# Side-chain requirements of a nanobody against a head-tail adaptor protein

The starting design was a 125-residue nanobody that lay across the strands and neighbouring loops of a head-tail adaptor protein, using all three complementarity-determining regions (CDRs). All structures were computer models, and all binding effects were predicted from them rather than measured.

Target sequence: MATQARTDVFNDGLLAYGSVETKRIKGKAVGKVFSEAGRLYFAFMEARSSDYALAEGDNVSIDLKVKTPYEPGFSKRKPSQVVLEGEQYDVVSLDWDAGKTKLFWYLQKGGE

Starting nanobody: QVQLVESGGGLVQAGGSLRLSCAASGSTFGLYDVGWYRQAPGKQRELVAAITARGRALYADSVKGRFTISRGNAKNTVYLQMNSLSVEDTAVYYCAAGFFLTLPSGNLWGGMDYWGQGTQVTVSS

Predicted complex (target, then binder):
Amino acid sequence: MATQARTDVFNDGLLAYGSVETKRIKGKAVGKVFSEAGRLYFAFMEARSSDYALAEGDNVSIDLKVKTPYEPGFSKRKPSQVVLEGEQYDVVSLDWDAGKTKLFWYLQKGGE
Amino acid sequence: QVQLVESGGGLVQAGGSLRLSCAASGSTFGLYDVGWYRQAPGKQRELVAAITARGRALYADSVKGRFTISRGNAKNTVYLQMNSLSVEDTAVYYCAAGFFLTLPSGNLWGGMDYWGQGTQVTVSS
Repeated sequence: MATQARTDVFNDGLLAYGSVETKRIKGKAVGKVFSEAGRLYFAFMEARSSDYALAEGDNVSIDLKVKTPYEPGFSKRKPSQVVLEGEQYDVVSLDWDAGKTKLFWYLQKGGE
Repeated sequence: QVQLVESGGGLVQAGGSLRLSCAASGSTFGLYDVGWYRQAPGKQRELVAAITARGRALYADSVKGRFTISRGNAKNTVYLQMNSLSVEDTAVYYCAAGFFLTLPSGNLWGGMDYWGQGTQVTVSS
């Protein structure tokens, strides 16, 4: 029941979430690396016109919207990065449904 | 749980071809990204090809144009077609399931949950 319900709703793949950490060699900062904190099954969603309003004011665009199961605590300490389908995204915004069964992730492909 | 079993390795002449298979148990395998790694004696294991859950293929520069990764119709099997093999391709080949990322450098990186036992590929000159 629980396993089937997760793959019924979140059936587009597995994402990794986490943060960016500074990579150091001999104490010298040499770049940024993805630091995985966990993984969730996800499904793609179509962006709505209201989703663009969330991104409008700071030259921020939403490239992708996905849903995952709800994870307690992400409203207070949201992950900053997502990897899915071989690409890394910045987490612009994280929202959830009223029943706290799903998270909605608003993602932007990061600049080089 | 996901269990992975590689097959299709063996001895082949330089210039030849082999097709590796990665068969998986578990109903969730189709949601994982899958990669083929190889490790030659005395070398670090390296990711050579990856395919995402939705079928996007990614390749290391050393194998582009020669290797092709694909998923079977039922999404419980992943294949690596290896053409134009050379002695430098001699290694144990492993399939693995998890996620993959293309780094800004262009290199592939993966975080793998499950690994197969490996299959030997030997290319003779």

Residues were numbered sequentially along each chain, not by an antibody scheme. In CDR1, L31 lay against target T7, N11, G13 and Y41. In CDR2, R54 and R56 met the acidic target residues D12, E85 and E87. In CDR3, F99 and L101 covered the surface around target V83, and D113 formed a salt bridge with target R39. Each design was made from, and compared with, the best so far, termed the reference.

## CDR3 and the surface around target Q88

L101Y was annotated as strongly reducing predicted affinity. The leucine had packed against target V83, E87 and Q88, whereas the tyrosine design could not be placed reliably. This site may have had too little room for an aromatic ring.

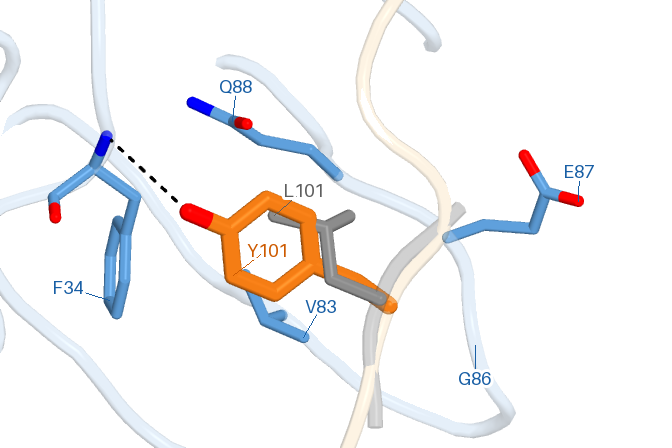
L101Y, with the old side chain in gray, the new one in orange, and target F34, V83, G86, E87 and Q88 in blue. The close-ups each come from a single predicted structure, whose polar contacts are dashed; some don't hold up in repeat predictions, and the text doesn't count them.

With P104I, the target was expected to be held more weakly. The proline had only grazed target E112, and the variant's placement was uncertain, so contacts did not explain the loss. Proline restricts the backbone and may have helped to shape CDR3.

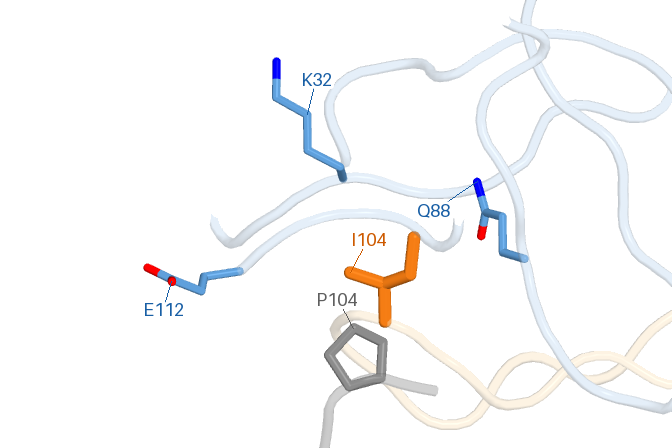
P104I beside target K32, Q88 and E112.

## The patches around target D12, Y41 and E87

The L31T variant was scored against the reference, and its predicted binding was far worse. Besides its side-chain packing, L31 had made a backbone hydrogen bond with target L14. No dependable binding mode emerged for threonine, which is shorter and more polar and probably covered the patch poorly.

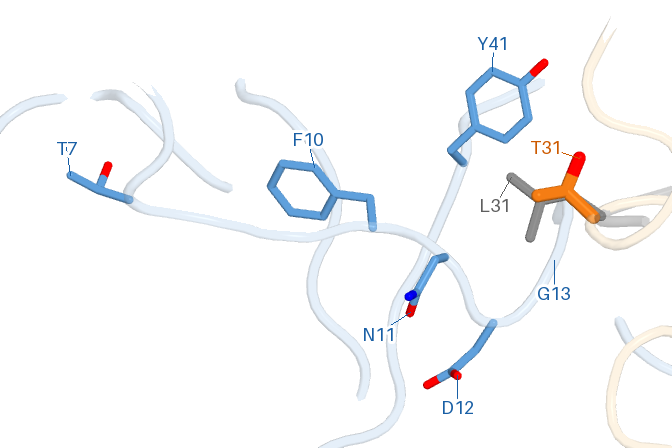
L31T among target T7, F10, N11, D12, G13 and Y41.

R54L/G111K was classed as strongly affinity-reducing in the models. Binder R54 had formed a salt bridge with target D12 and rested on F44 and E85, while the backbone of binder G111 had hydrogen-bonded to target R39. The variant's position was unresolved. Losing the salt bridge and bringing a positive lysine near target R39 were both plausible causes.

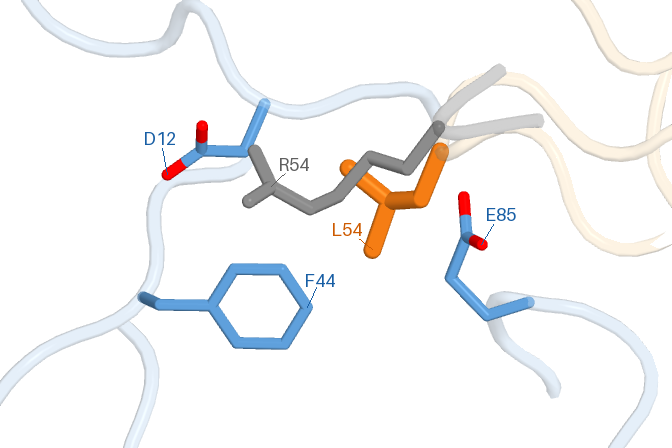
R54L, overlaid on the earlier design's pose, with target D12, F44 and E85.

Were Y32L adopted, the target was predicted to be held about as tightly. Leucine preserved the tyrosine's packing against target L14 and also reached Y41, suggesting that a ring was dispensable here. The reference kept Y32.

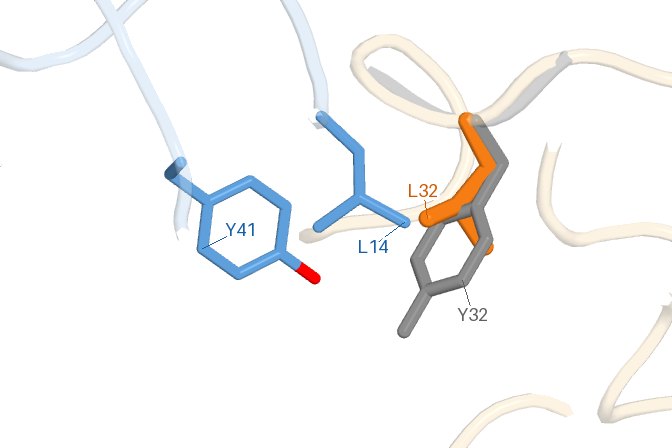
Y32L beside target L14 and Y41.

Against the reference, L101I was judged far worse in computed binding. The leucine's contacts with target V83, E87 and Q88 gave way to an uncertain arrangement. Isoleucine is the same size but branches nearer the backbone, so this result, together with L101Y, implied that the site selected for shape as well as hydrophobicity.

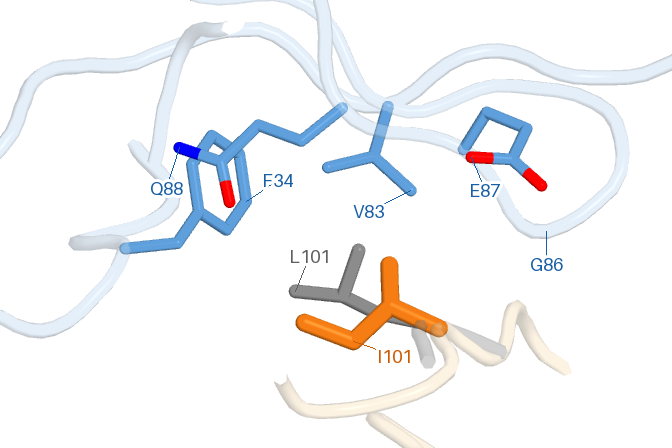
L101I with target F34, V83, G86, E87 and Q88.

The prediction for L31F/F100N was a large reduction in affinity. Binder L31 had occupied the patch between target T7 and Y41, while binder F100 had only brushed target V83 and G86. No reliable complex was obtained. Phenylalanine may have crowded the leucine's site, although its effect was inseparable from that of the asparagine.

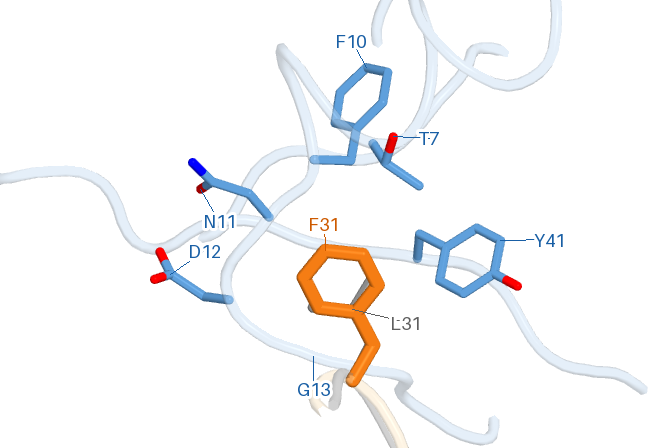
L31F, overlaid on the earlier design's pose, with target T7, F10, N11, D12, G13 and Y41.

D33G/R56V was expected to loosen the hold on the target greatly. It removed binder D33 from beside the like-charged target E85, but also the arginine that had bonded to the E85 backbone and paired with target E87. The design had no well-defined placement. Any relief of repulsion was apparently outweighed, perhaps by the lost arginine or by glycine's flexibility.

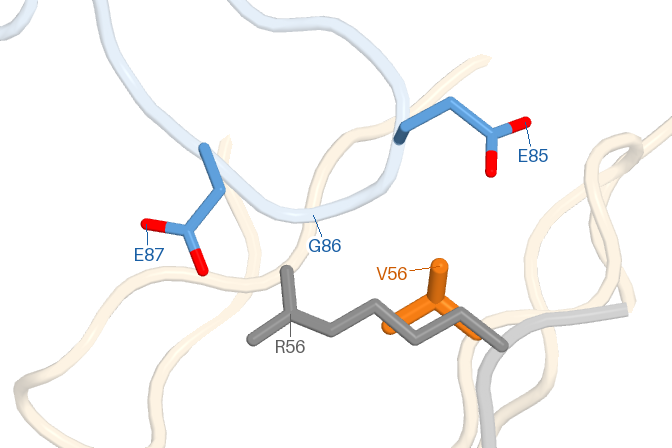
R56V, overlaid on the earlier design's pose, with target E85, G86 and E87.

When L31Q/P104N was compared with the reference, its modelled binding was far worse. Polar amides replaced the leucine beside target G13 and Y41 and the proline near target E112, and the binding mode became uncertain. Either could have contributed, as single replacements at both positions had also been unfavourable.

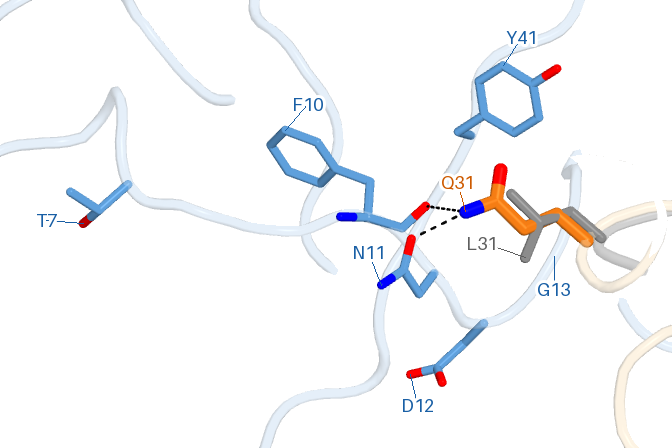
L31Q among target T7, F10, N11, D12, G13 and Y41.

## CDR1 and the loop at target T7

T28V/G30R was annotated as enhancing predicted affinity. Binder T28 had packed against target Y41, whereas valine only skimmed T7 and Y41. Binder G30 had lacked a steady partner, but arginine hydrogen-bonded to the backbone of target T7, and binder L31 gained contact with target D12. Arginine's long reach may have helped, although neither replacement was tested alone. This design became the reference.

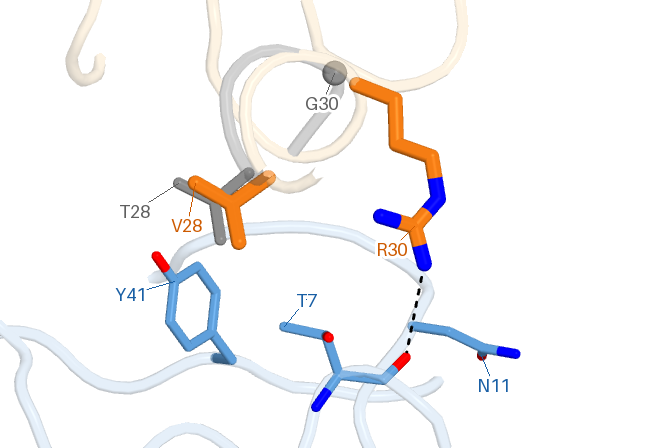
T28V/G30R with target T7, N11 and Y41.

## The strands bearing target E36 and D12

With F99Y, the target was predicted to be held far more tightly. Tyrosine retained the ring's packing against target A16, F34, E36, R39 and V83 and added a hydrogen bond to E36, the likeliest source of the gain. Elsewhere, target E85 acquired a salt bridge with binder R54 while losing its bond to binder T52 and its proximity to binder D33. Binder L31 lost contact with target D12. F99Y was carried forward.

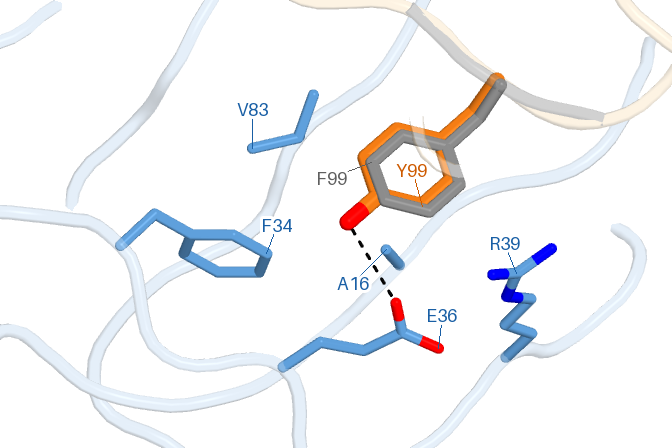
F99Y among target A16, F34, E36, R39 and V83.

Scored against this reference, R30H/A53N was far worse in predicted binding. Binder R30 by then only grazed target N11, and histidine found no steady partner. Binder A53 had lightly touched target D12 and G13, and asparagine bonded to the D12 backbone. Binder Y32 and T52 gained hydrogen bonds, but at target E85 the R54 salt bridge vanished and binder D33 drew close again. These mixed changes did not readily explain so large a loss.

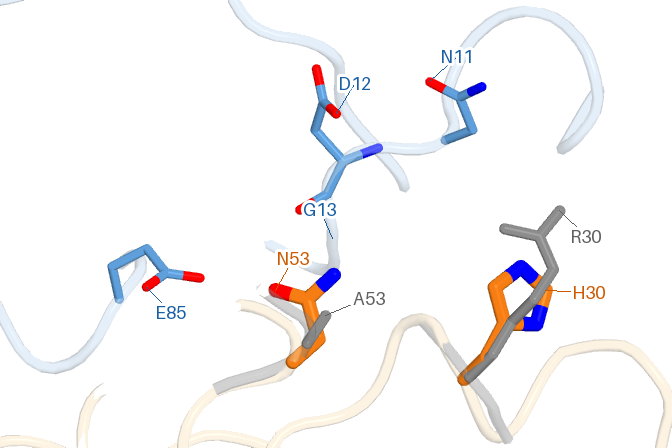
R30H/A53N with target N11, D12, G13 and E85.

Y99R was classed as sharply lowering computed affinity. Arginine could in principle have paired with target E36, but no trustworthy complex emerged. It probably could not reproduce the ring's packing on target A16, F34 and V83, and may have been repelled by target R39.

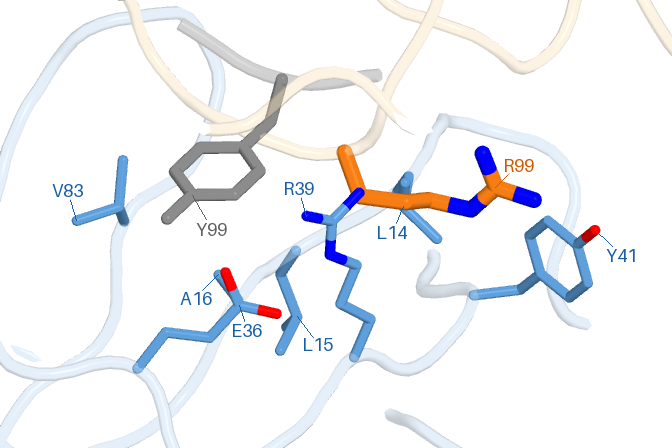
Y99R, overlaid on the earlier design's pose, with target L14, A16, E36, R39, Y41 and V83.

## Contacts at target L14 and G86

Adopting Y32M/F100Q was expected to weaken binding greatly. In this reference, binder Y32 lay against target L14, and binder F100 rested on target G86 with a hydrogen bond between their backbones. The variant could not be positioned with confidence. Exchanging both rings for flexible chains may have unsettled the loops.

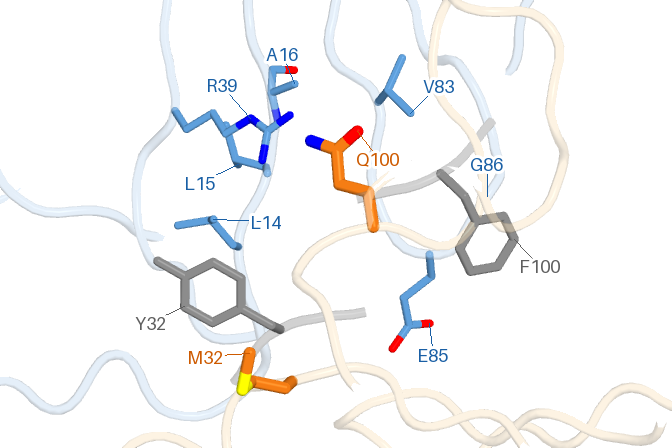
Y32M/F100Q with target L14, A16, R39, V83, E85 and G86.

F100V/T102V was judged better than the reference in predicted binding. Binder V100 only brushed target V83 and G86, losing the phenylalanine's backbone bond. Binder V102 kept its backbone bond to target G86 but lacked the threonine's side-chain bond. Hydrogen bonds appeared from binder Y32 to target Y41 and from binder T52 to target E85, although E85 lost its salt bridge with binder R54 and again neighboured binder D33. The same shifts had accompanied R30H/A53N, so they did not explain the gain. Valine's preference for an extended backbone may have suited CDR3. Both replacements entered the reference.

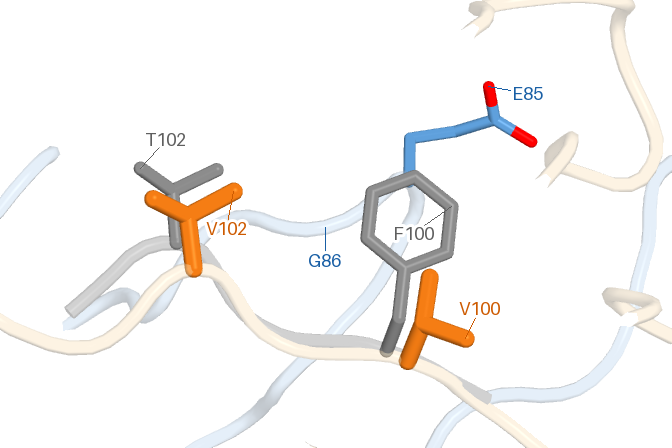
F100V/T102V beside target E85 and G86.

## The acidic sites at target E87 and E36

R54K/R56F was annotated as strongly reducing predicted affinity. Lysine kept the salt bridge with target D12 and the packing on F44 and E85, but the backbone bond to E85 was lost. Phenylalanine scarcely reached target E85 and gave up the arginine's hydrogen bond and its salt bridge with target E87. Binder Y99 also lost contact with target F34. An uncharged ring seemed ill-suited to this acidic surface, though neither replacement was isolated.

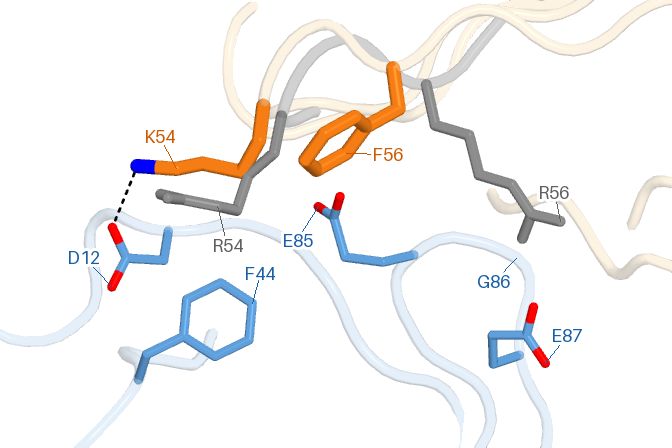
R54K/R56F with target D12, F44, E85, G86 and E87.

With Y99R, now on the reference carrying V100 and V102, the target was expected to be held far more weakly. The ring and its hydrogen bond to target E36 were removed, and placement was again uncertain, supporting a need for an aromatic side chain.

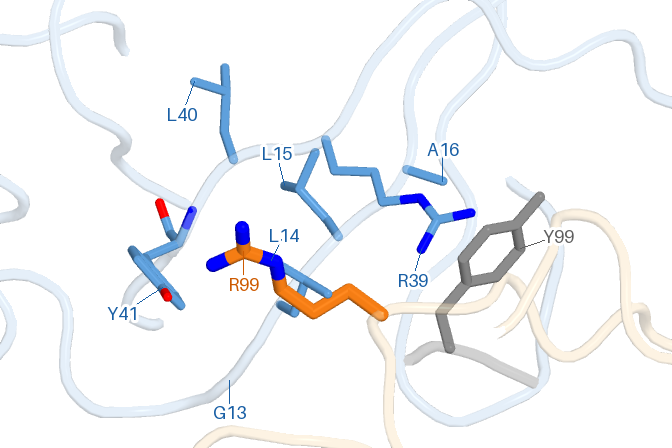
Y99R, overlaid on the earlier design's pose, with target G13, L14, A16, R39 and Y41.

## What the predictions favoured

The best design carried T28V/G30R/F99Y/F100V/T102V. Its interface was modelled with confidence, and its predicted binding was far better than that of the starting design.

Best design: QVQLVESGGGLVQAGGSLRLSCAASGSVFRLYDVGWYRQAPGKQRELVAAITARGRALYADSVKGRFTISRGNAKNTVYLQMNSLSVEDTAVYYCAAGYVLVLPSGNLWGGMDYWGQGTQVTVSS

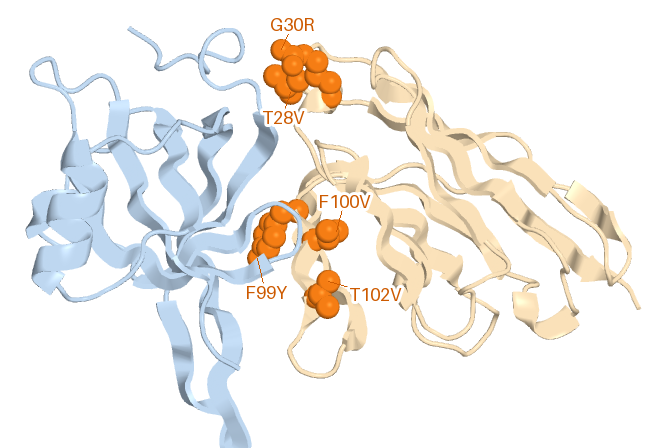
The whole final complex, with the target in pale blue, the binder in pale orange and side chains that differ from the start as orange spheres.

The predictions favoured closely fitted hydrophobic side chains supported by complementary charges. Binder position 99 preferred tyrosine, whose ring covered the strands while its hydroxyl reached target E36. Positions 31 and 101 preferred leucine to every alternative tried. Arginines at 54 and 56 suited target D12, E85 and E87, although they were only varied in paired replacements. V28 with R30, and V100 with V102, were favoured as pairs, and position 32 tolerated leucine.

The models argued against arginine at 99, polar or differently shaped side chains in place of L31 or L101, and the loss of P104 or the CDR2 arginines. Designs with a polar amide at 53 or 100 also fared poorly, though each carried a second replacement.